The target was the UPF0102 protein EYQ27_14335 from Gemmatimonadota.

Target sequence: MAVSPHHGPHALGRRGEQLAIQYLSAAGWTILAGNYRFGRREVDLVVRRAGLIAFVEVKTRAGDGYGRPEDALTWKKRREIEAVAAEYLVRHPVHEAQIRFDVIAIEVGPDRGVTRLEHIEDAWRPGWR

Starting minibinder sequence: MIPKTNRDRIALFILENAEIFAKSGDPEIEEILKKHLANTKNKLMKRALRKLLKMFKAERARRAAAR

A model of the two together, with the target as the first chain:
């Protein structure tokens, strides 16, 4: 892999996604897709554990930023993830699976160490305003 | 209609998002929907798939008229 990994905010987001994958795999989730796209919309991860499929958005913040990383997830973005999830379920029919929308919130410190990783299960349900 | 199963919840979820799907106009998705409609026995899923296919047809007509 001959791609330079260090170009500003994209490197932090990519690292956050890698950390989330490591966390979810260790917790027994199967990664079904990463960066799953439908048109211009995307969701960071689609994961499954037993009869549950979760659509996971990863929010990463560095330094001493204001608010929690998950607070940056807008209502508009939630609707976009819902649309991507619906398209995924049409293309990959599932039998009797529960569907859930989760957030993994990651905070990294000045030395780039992880200071918080929280899996916020059932972070929202379709139809919230 | 009140969903009692996860399959019914998925069907309603798909229906609630049908417009965004159909606006894609992706013929591959449309063919997948036709296949699912032919194979599903769930009434609510059939309703969702029929509505979605109808919306794909309307989107094709809209795109043709805009040329």
């Amino acid at each position: 892999m001959a791609v330079s990994p260090h170009h500003g905010p994209h490197a932090l987001g990519r690292r956050g996604e890698q950390l989330a994958i490591q966390y979810l795999s260790a917790a027994g989730w199967t990664i079904l897709a990463g960066n799953y796209r439908f048109g211009r919309r995307e969701v960071d991860l689609v994961v499954r554990r037993a009869g549950l499929i979760a659509f996971v958005e990863v929010k990463t913040r560095a330094g001493d930023g204001y608010g929690r990383p998950e607070d940056a997830l807008t209502w508009k973005k939630r609707r976009e993830i819902e649309a991507v999830a619906a398209e995924y379920l049409v293309r990959h029919p599932v039998h009797e699976a529960q569907i859930r929308f989760d957030v993994i919130a990651i905070e990294v410190g000045p030395d780039r160490g992880v200071t918080r990783l929280e899996h916020i299960e059932d972070a929202w349900r379709p139809g919230w305003r | 209609m009140i969903p009692k199963t996860n399959r019914d919840r998925i069907a309603l979820f798909i229906l609630e998002n049908a417009e965004i799907f159909a606006k894609s106009g992706d013929p591959e998705i449309e063919e997948i929907l036709k296949k699912h409609l032919a194979n599903t026995k769930n009434k609510l899923m059939k309703r969702a798939l029929r509505k979605l296919l109808k919306m794909f047809k309307a989107e094709r007509a809209r795109r043709a008229a805009a040329r």

Every structure and every effect on binding described here was computed rather than measured.

## Candidate 1: position 28

The first candidate had aspartate in place of the binder's Glu28, a second-helix residue that formed a salt bridge with target Arg91. It was predicted to bind as well as the starting design, which remained the incumbent. The shorter aspartate only grazed Arg91, suggesting that a fully formed salt bridge was dispensable.

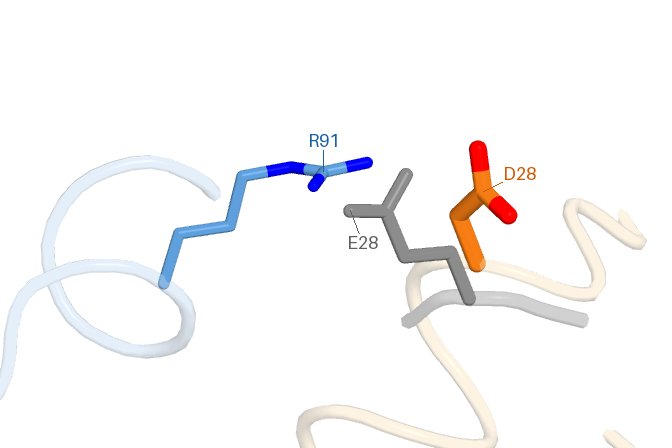
Aspartate in place of Glu28 near target Arg91, with the old side chain in gray, the new one in orange and target residues in blue. These views use one predicted model apiece and draw its polar contacts as dashes; the text goes by what most predictions agree on, which may be fewer bonds.

## Candidate 2: position 33

Aspartate was next put in place of Leu33, which lay in the second helix against target Val90. The mutation severely compromised the computed affinity. No reliable bound structure emerged, but burying a charge beside a nonpolar valine would probably be costly.

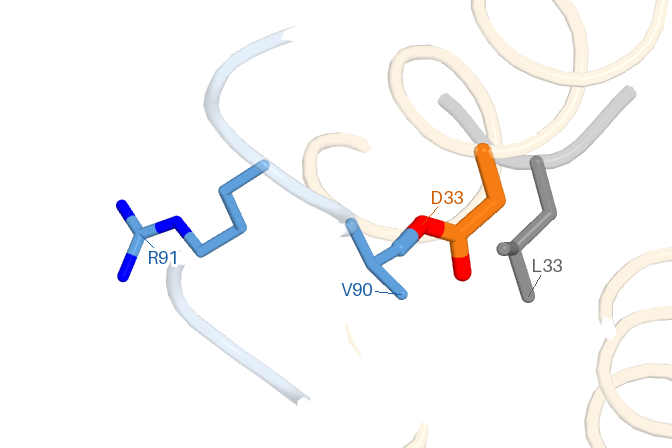
Aspartate in place of Leu33, with target Val90 and Arg91.

## Candidate 3: position 10

In the first helix, leucine took the place of Ile10, which rested on target Leu89 and Ile99. In silico, affinity declined relative to the incumbent. Leucine touched the same residues, so the contacts did not explain the loss; isoleucine's branching may simply have fitted better.

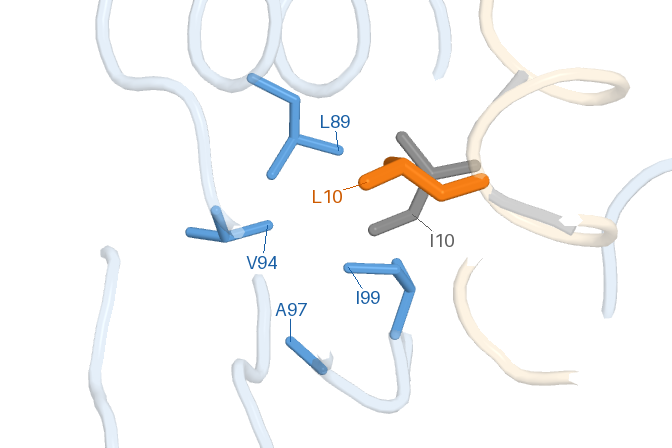
Leucine in place of Ile10, with target Leu89, Val94, Ala97 and Ile99.

## Candidate 4: position 28

This candidate had tryptophan in place of Glu28, the salt-bridge partner of target Arg91. Carrying it, the binder was impaired in predicted binding and could not be placed with confidence. Since aspartate had been tolerated, the added bulk or lost negative charge was a likelier cause than the missing bridge itself.

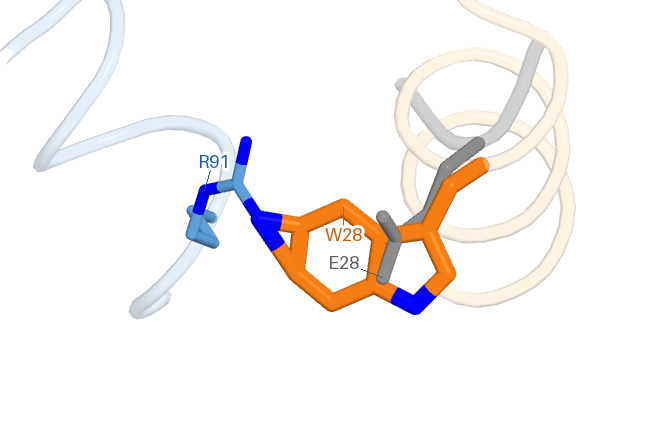
Tryptophan in place of Glu28, with target Arg91.

## Candidate 5: position 21

Isoleucine was introduced in place of Phe21, a first-helix residue lying against target Phe38, Ala86, Glu87 and Val90. In the model, the variant behaved as a greatly improved binder, and it became the incumbent. Isoleucine kept all of these partners except Val90. Elsewhere, binder Ile32 also lost touch with Val90, and binder Asn6 lost its hydrogen bond to the backbone of target Glu96. A gain despite these losses suggested that the aromatic ring had crowded the site.

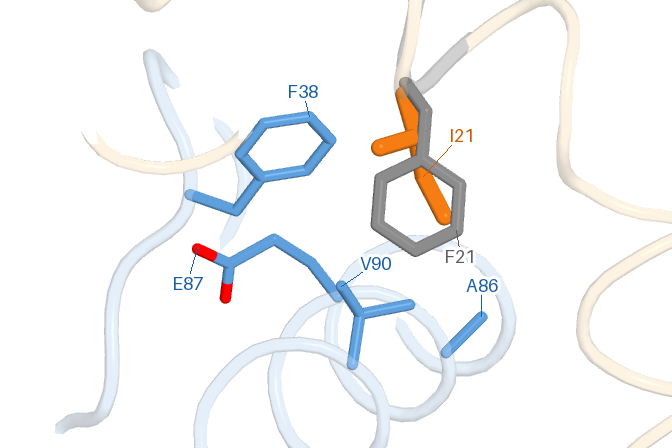
Isoleucine in place of Phe21, with target Phe38, Ala86, Glu87 and Val90.

## Candidate 6: position 21

Leucine was then tried in place of the new Ile21, which contacted target Phe38, Ala86 and Glu87. Predicted affinity was conserved, and isoleucine stayed. Leucine met the same partners, while binder Asn6 and Ile32 recovered their lost contacts, which therefore appeared to matter little.

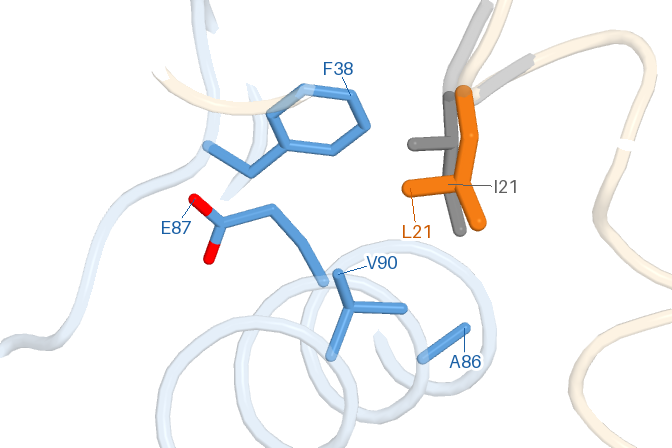
Leucine in place of Ile21, with target Phe38, Ala86, Glu87 and Val90.

## Candidate 7: position 20

Lysine took the place of the neighbouring Ile20, which touched target Ala83. Computed affinity was on par with the incumbent, and the mutation was not kept. Lysine retained Ala83 and reached target Arg41, and binder Asn17 also met Ala83. Any benefit may have been offset by bringing two positive charges together.

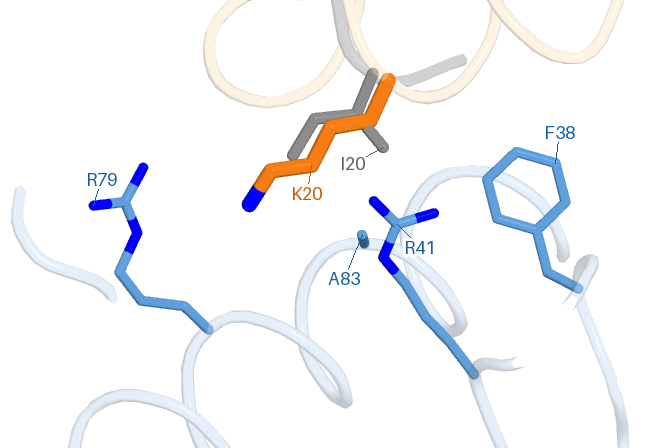
Lysine in place of Ile20, with target Phe38, Arg41, Arg79 and Ala83.

## Candidate 8: position 21

This candidate put tryptophan in place of Ile21, amid target Phe38, Ala86 and Glu87. With it, the binder was severely impaired in modelled binding. There was no dependable bound structure to inspect, but the result agreed with phenylalanine's in suggesting too little room for an aromatic ring.

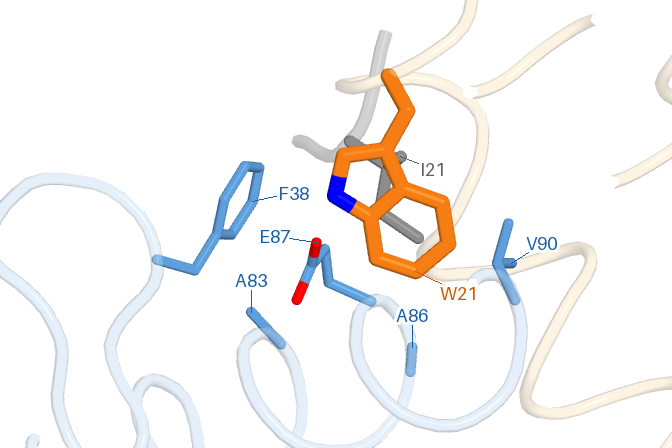
Tryptophan in place of Ile21, with target Phe38, Ala83, Ala86, Glu87 and Val90.

## Candidate 9: position 21

Methionine followed in place of Ile21, at the same patch of target Phe38, Ala86 and Glu87. The variant was predicted to be equivalent to the incumbent, which was retained. Methionine kept these contacts and extended to target Val90. The site thus seemed to accept nonpolar chains of several shapes, provided they lacked a bulky ring.

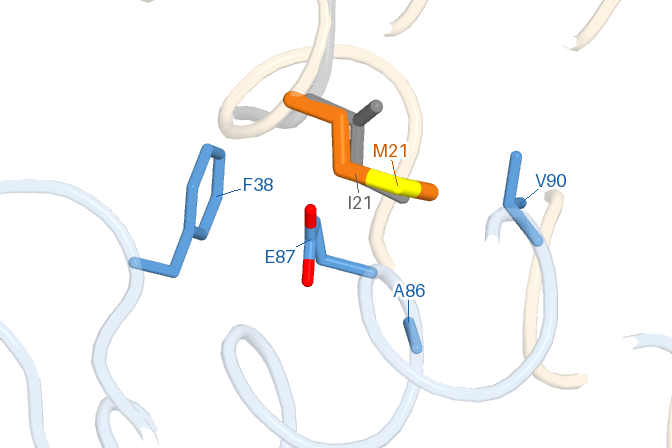
Methionine in place of Ile21, with target Phe38, Ala86, Glu87 and Val90.

## Candidate 10: position 10

Alanine was put in place of Ile10, which sat against target Leu89 and Ile99. The mutation compromised the expected affinity. Alanine lost Ile99 and scarcely reached Leu89, although binder Asn6 regained its hydrogen bond to the backbone of target Glu96. Together with the leucine result, this implied that both size and shape mattered here.

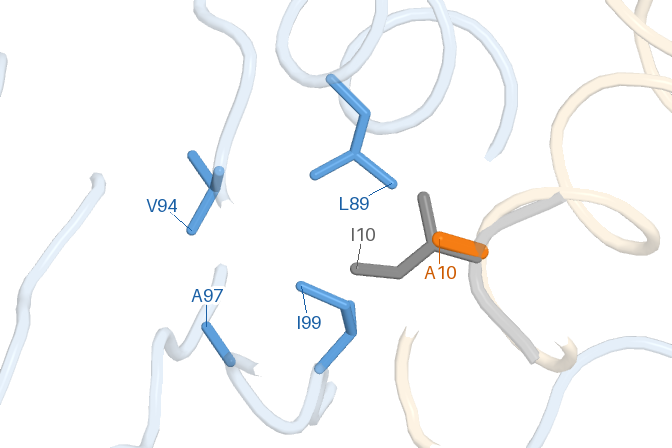
Alanine in place of Ile10, with target Leu89, Val94, Ala97 and Ile99.

## Candidate 11: position 9

Lysine took the place of Arg9, a first-helix residue with no persistent target contact. In silico, affinity matched the incumbent's, and arginine stayed. Lysine touched target Trp128, while binder Ile20 met target Phe38 and binder Leu52 met target Val90. These additions apparently contributed little.

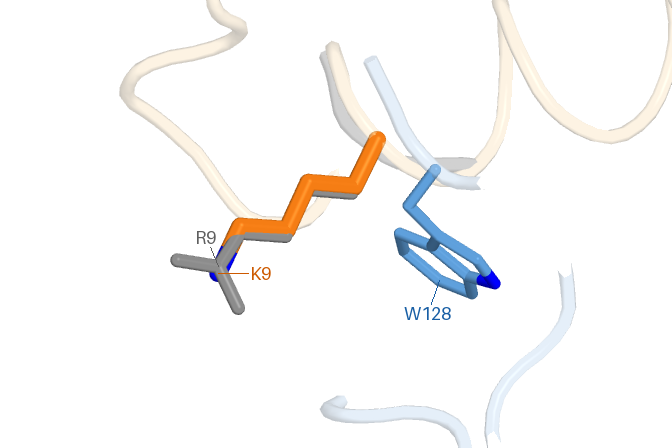
Lysine in place of Arg9, with target Trp128.

## Candidate 12: position 7

Near the start of the first helix, threonine was introduced in place of Arg7. The arginine had leaned on target His95, hydrogen-bonded to its backbone and formed a salt bridge with target Glu96. Carrying threonine, the binder was improved in predicted binding and became the incumbent, with Ile21 retained. Thr7 hydrogen-bonded to Glu96, and binder Asn6 regained its bond to that residue's backbone. A short polar group may have settled against this target loop at less cost than a long, flexible arginine.

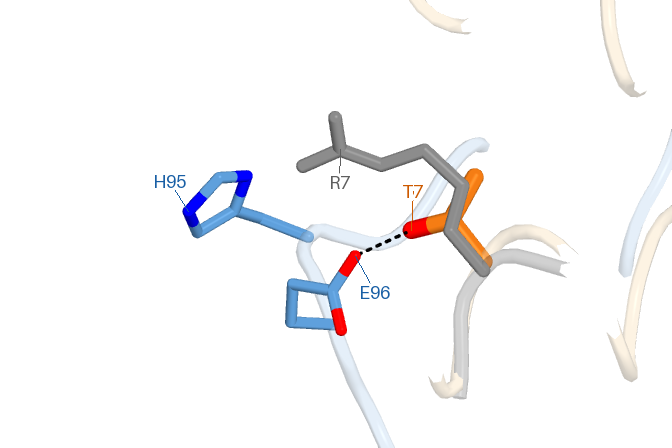
Threonine in place of Arg7, with target His95 and Glu96.

## Candidate 13: position 21

With Thr7 present, leucine was again tried in place of Ile21, which still contacted target Phe38, Ala86 and Glu87. The variant behaved in the model as an equivalent binder and was not adopted. Its contacts were unchanged, supporting the view that the two isomers were interchangeable here.

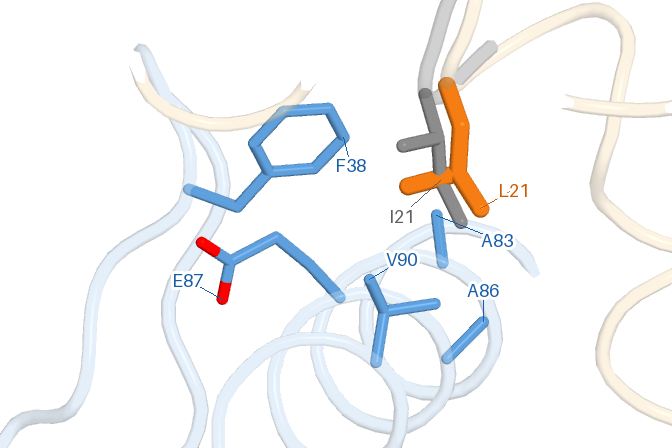
Leucine in place of Ile21, with target Phe38, Ala83, Ala86, Glu87 and Val90.

## Candidate 14: position 52

In the third helix, valine took the place of Leu52, which touched target Val90. Computed affinity was conserved, and leucine was kept. The shorter valine made no lasting contact with the target, and binder Ile21 lost touch with target Glu87. Neither contact therefore seemed essential.

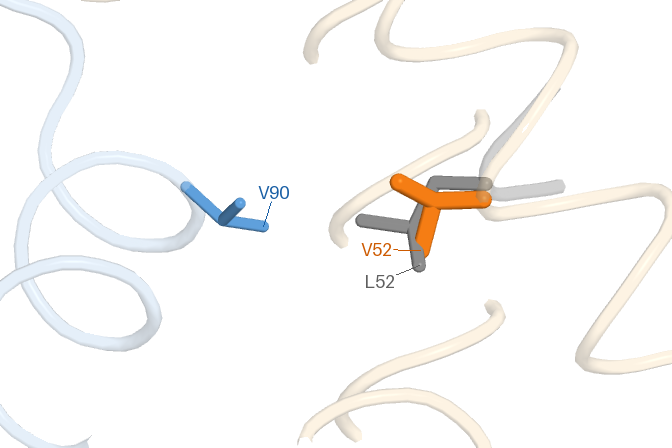
Valine in place of Leu52, with target Val90.

## Candidate 15: position 9

Lysine in place of Arg9 was repeated on the Thr7 incumbent, where arginine again had no stable partner on the target. Predicted affinity was level with the incumbent's, and arginine remained. This time lysine made no lasting contact either, consistent with a peripheral position.

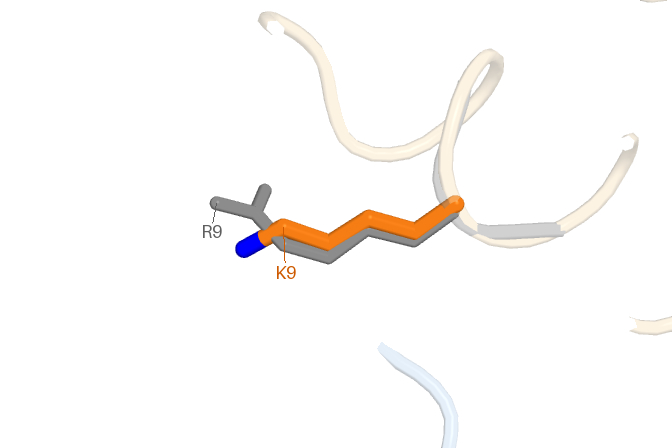
Lysine in place of Arg9, with no target residue near enough to be drawn.

## Candidate 16: position 16

Asparagine was put in place of Glu16, a first-helix residue that did not consistently touch the target. The binder was unchanged in modelled binding, and the incumbent stood. Asparagine also stayed clear of the target, which probably explained why removing the charge had little effect.

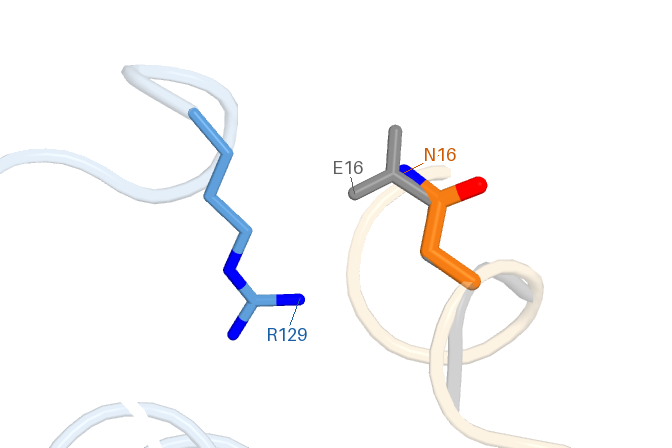
Asparagine in place of Glu16, with target Arg129.

## The resulting design

The best design was candidate 12, with isoleucine in place of Phe21 and threonine in place of Arg7. It was predicted to bind far better than the starting design, and its interface was modelled with confidence.

Final sequence: MIPKTNTDRIALFILENAEIIAKSGDPEIEEILKKHLANTKNKLMKRALRKLLKMFKAERARRAAAR

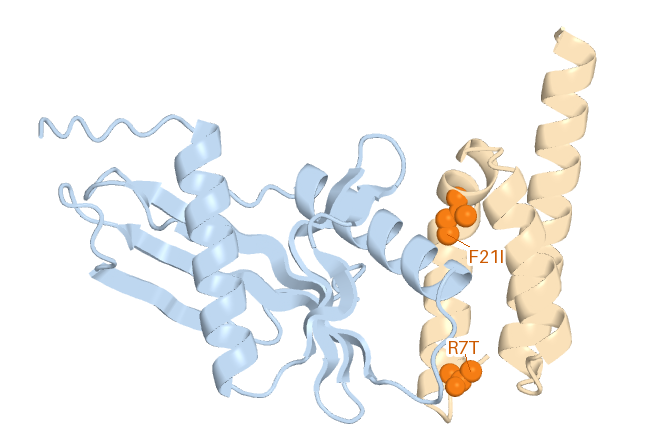
The final complex, with the target in pale blue, the binder in pale orange and the mutated side chains, Thr7 and Ile21, as orange spheres.

The predictions favored a largely nonpolar binder face laid against the target helix bearing Ala86, Leu89 and Val90. Binder position 21, between that helix and target Phe38, did best with isoleucine, leucine or methionine. Position 10 preferred isoleucine against target Leu89 and Ile99, and position 33 preferred leucine to aspartate against Val90. Binder Phe13, Ile14 and His36 also lay against this helix, although their contributions were not tested.

At the polar edges, the predictions favored threonine over arginine at binder position 7, beside target Glu96, and accepted either acidic residue at position 28, near target Arg91. Binder positions 9, 16, 20 and 52 tolerated the mutations tried without benefit. The choices predicted to weaken binding were leucine or alanine at position 10, tryptophan at position 28 and, most severely, an aromatic ring at position 21 or aspartate at position 33.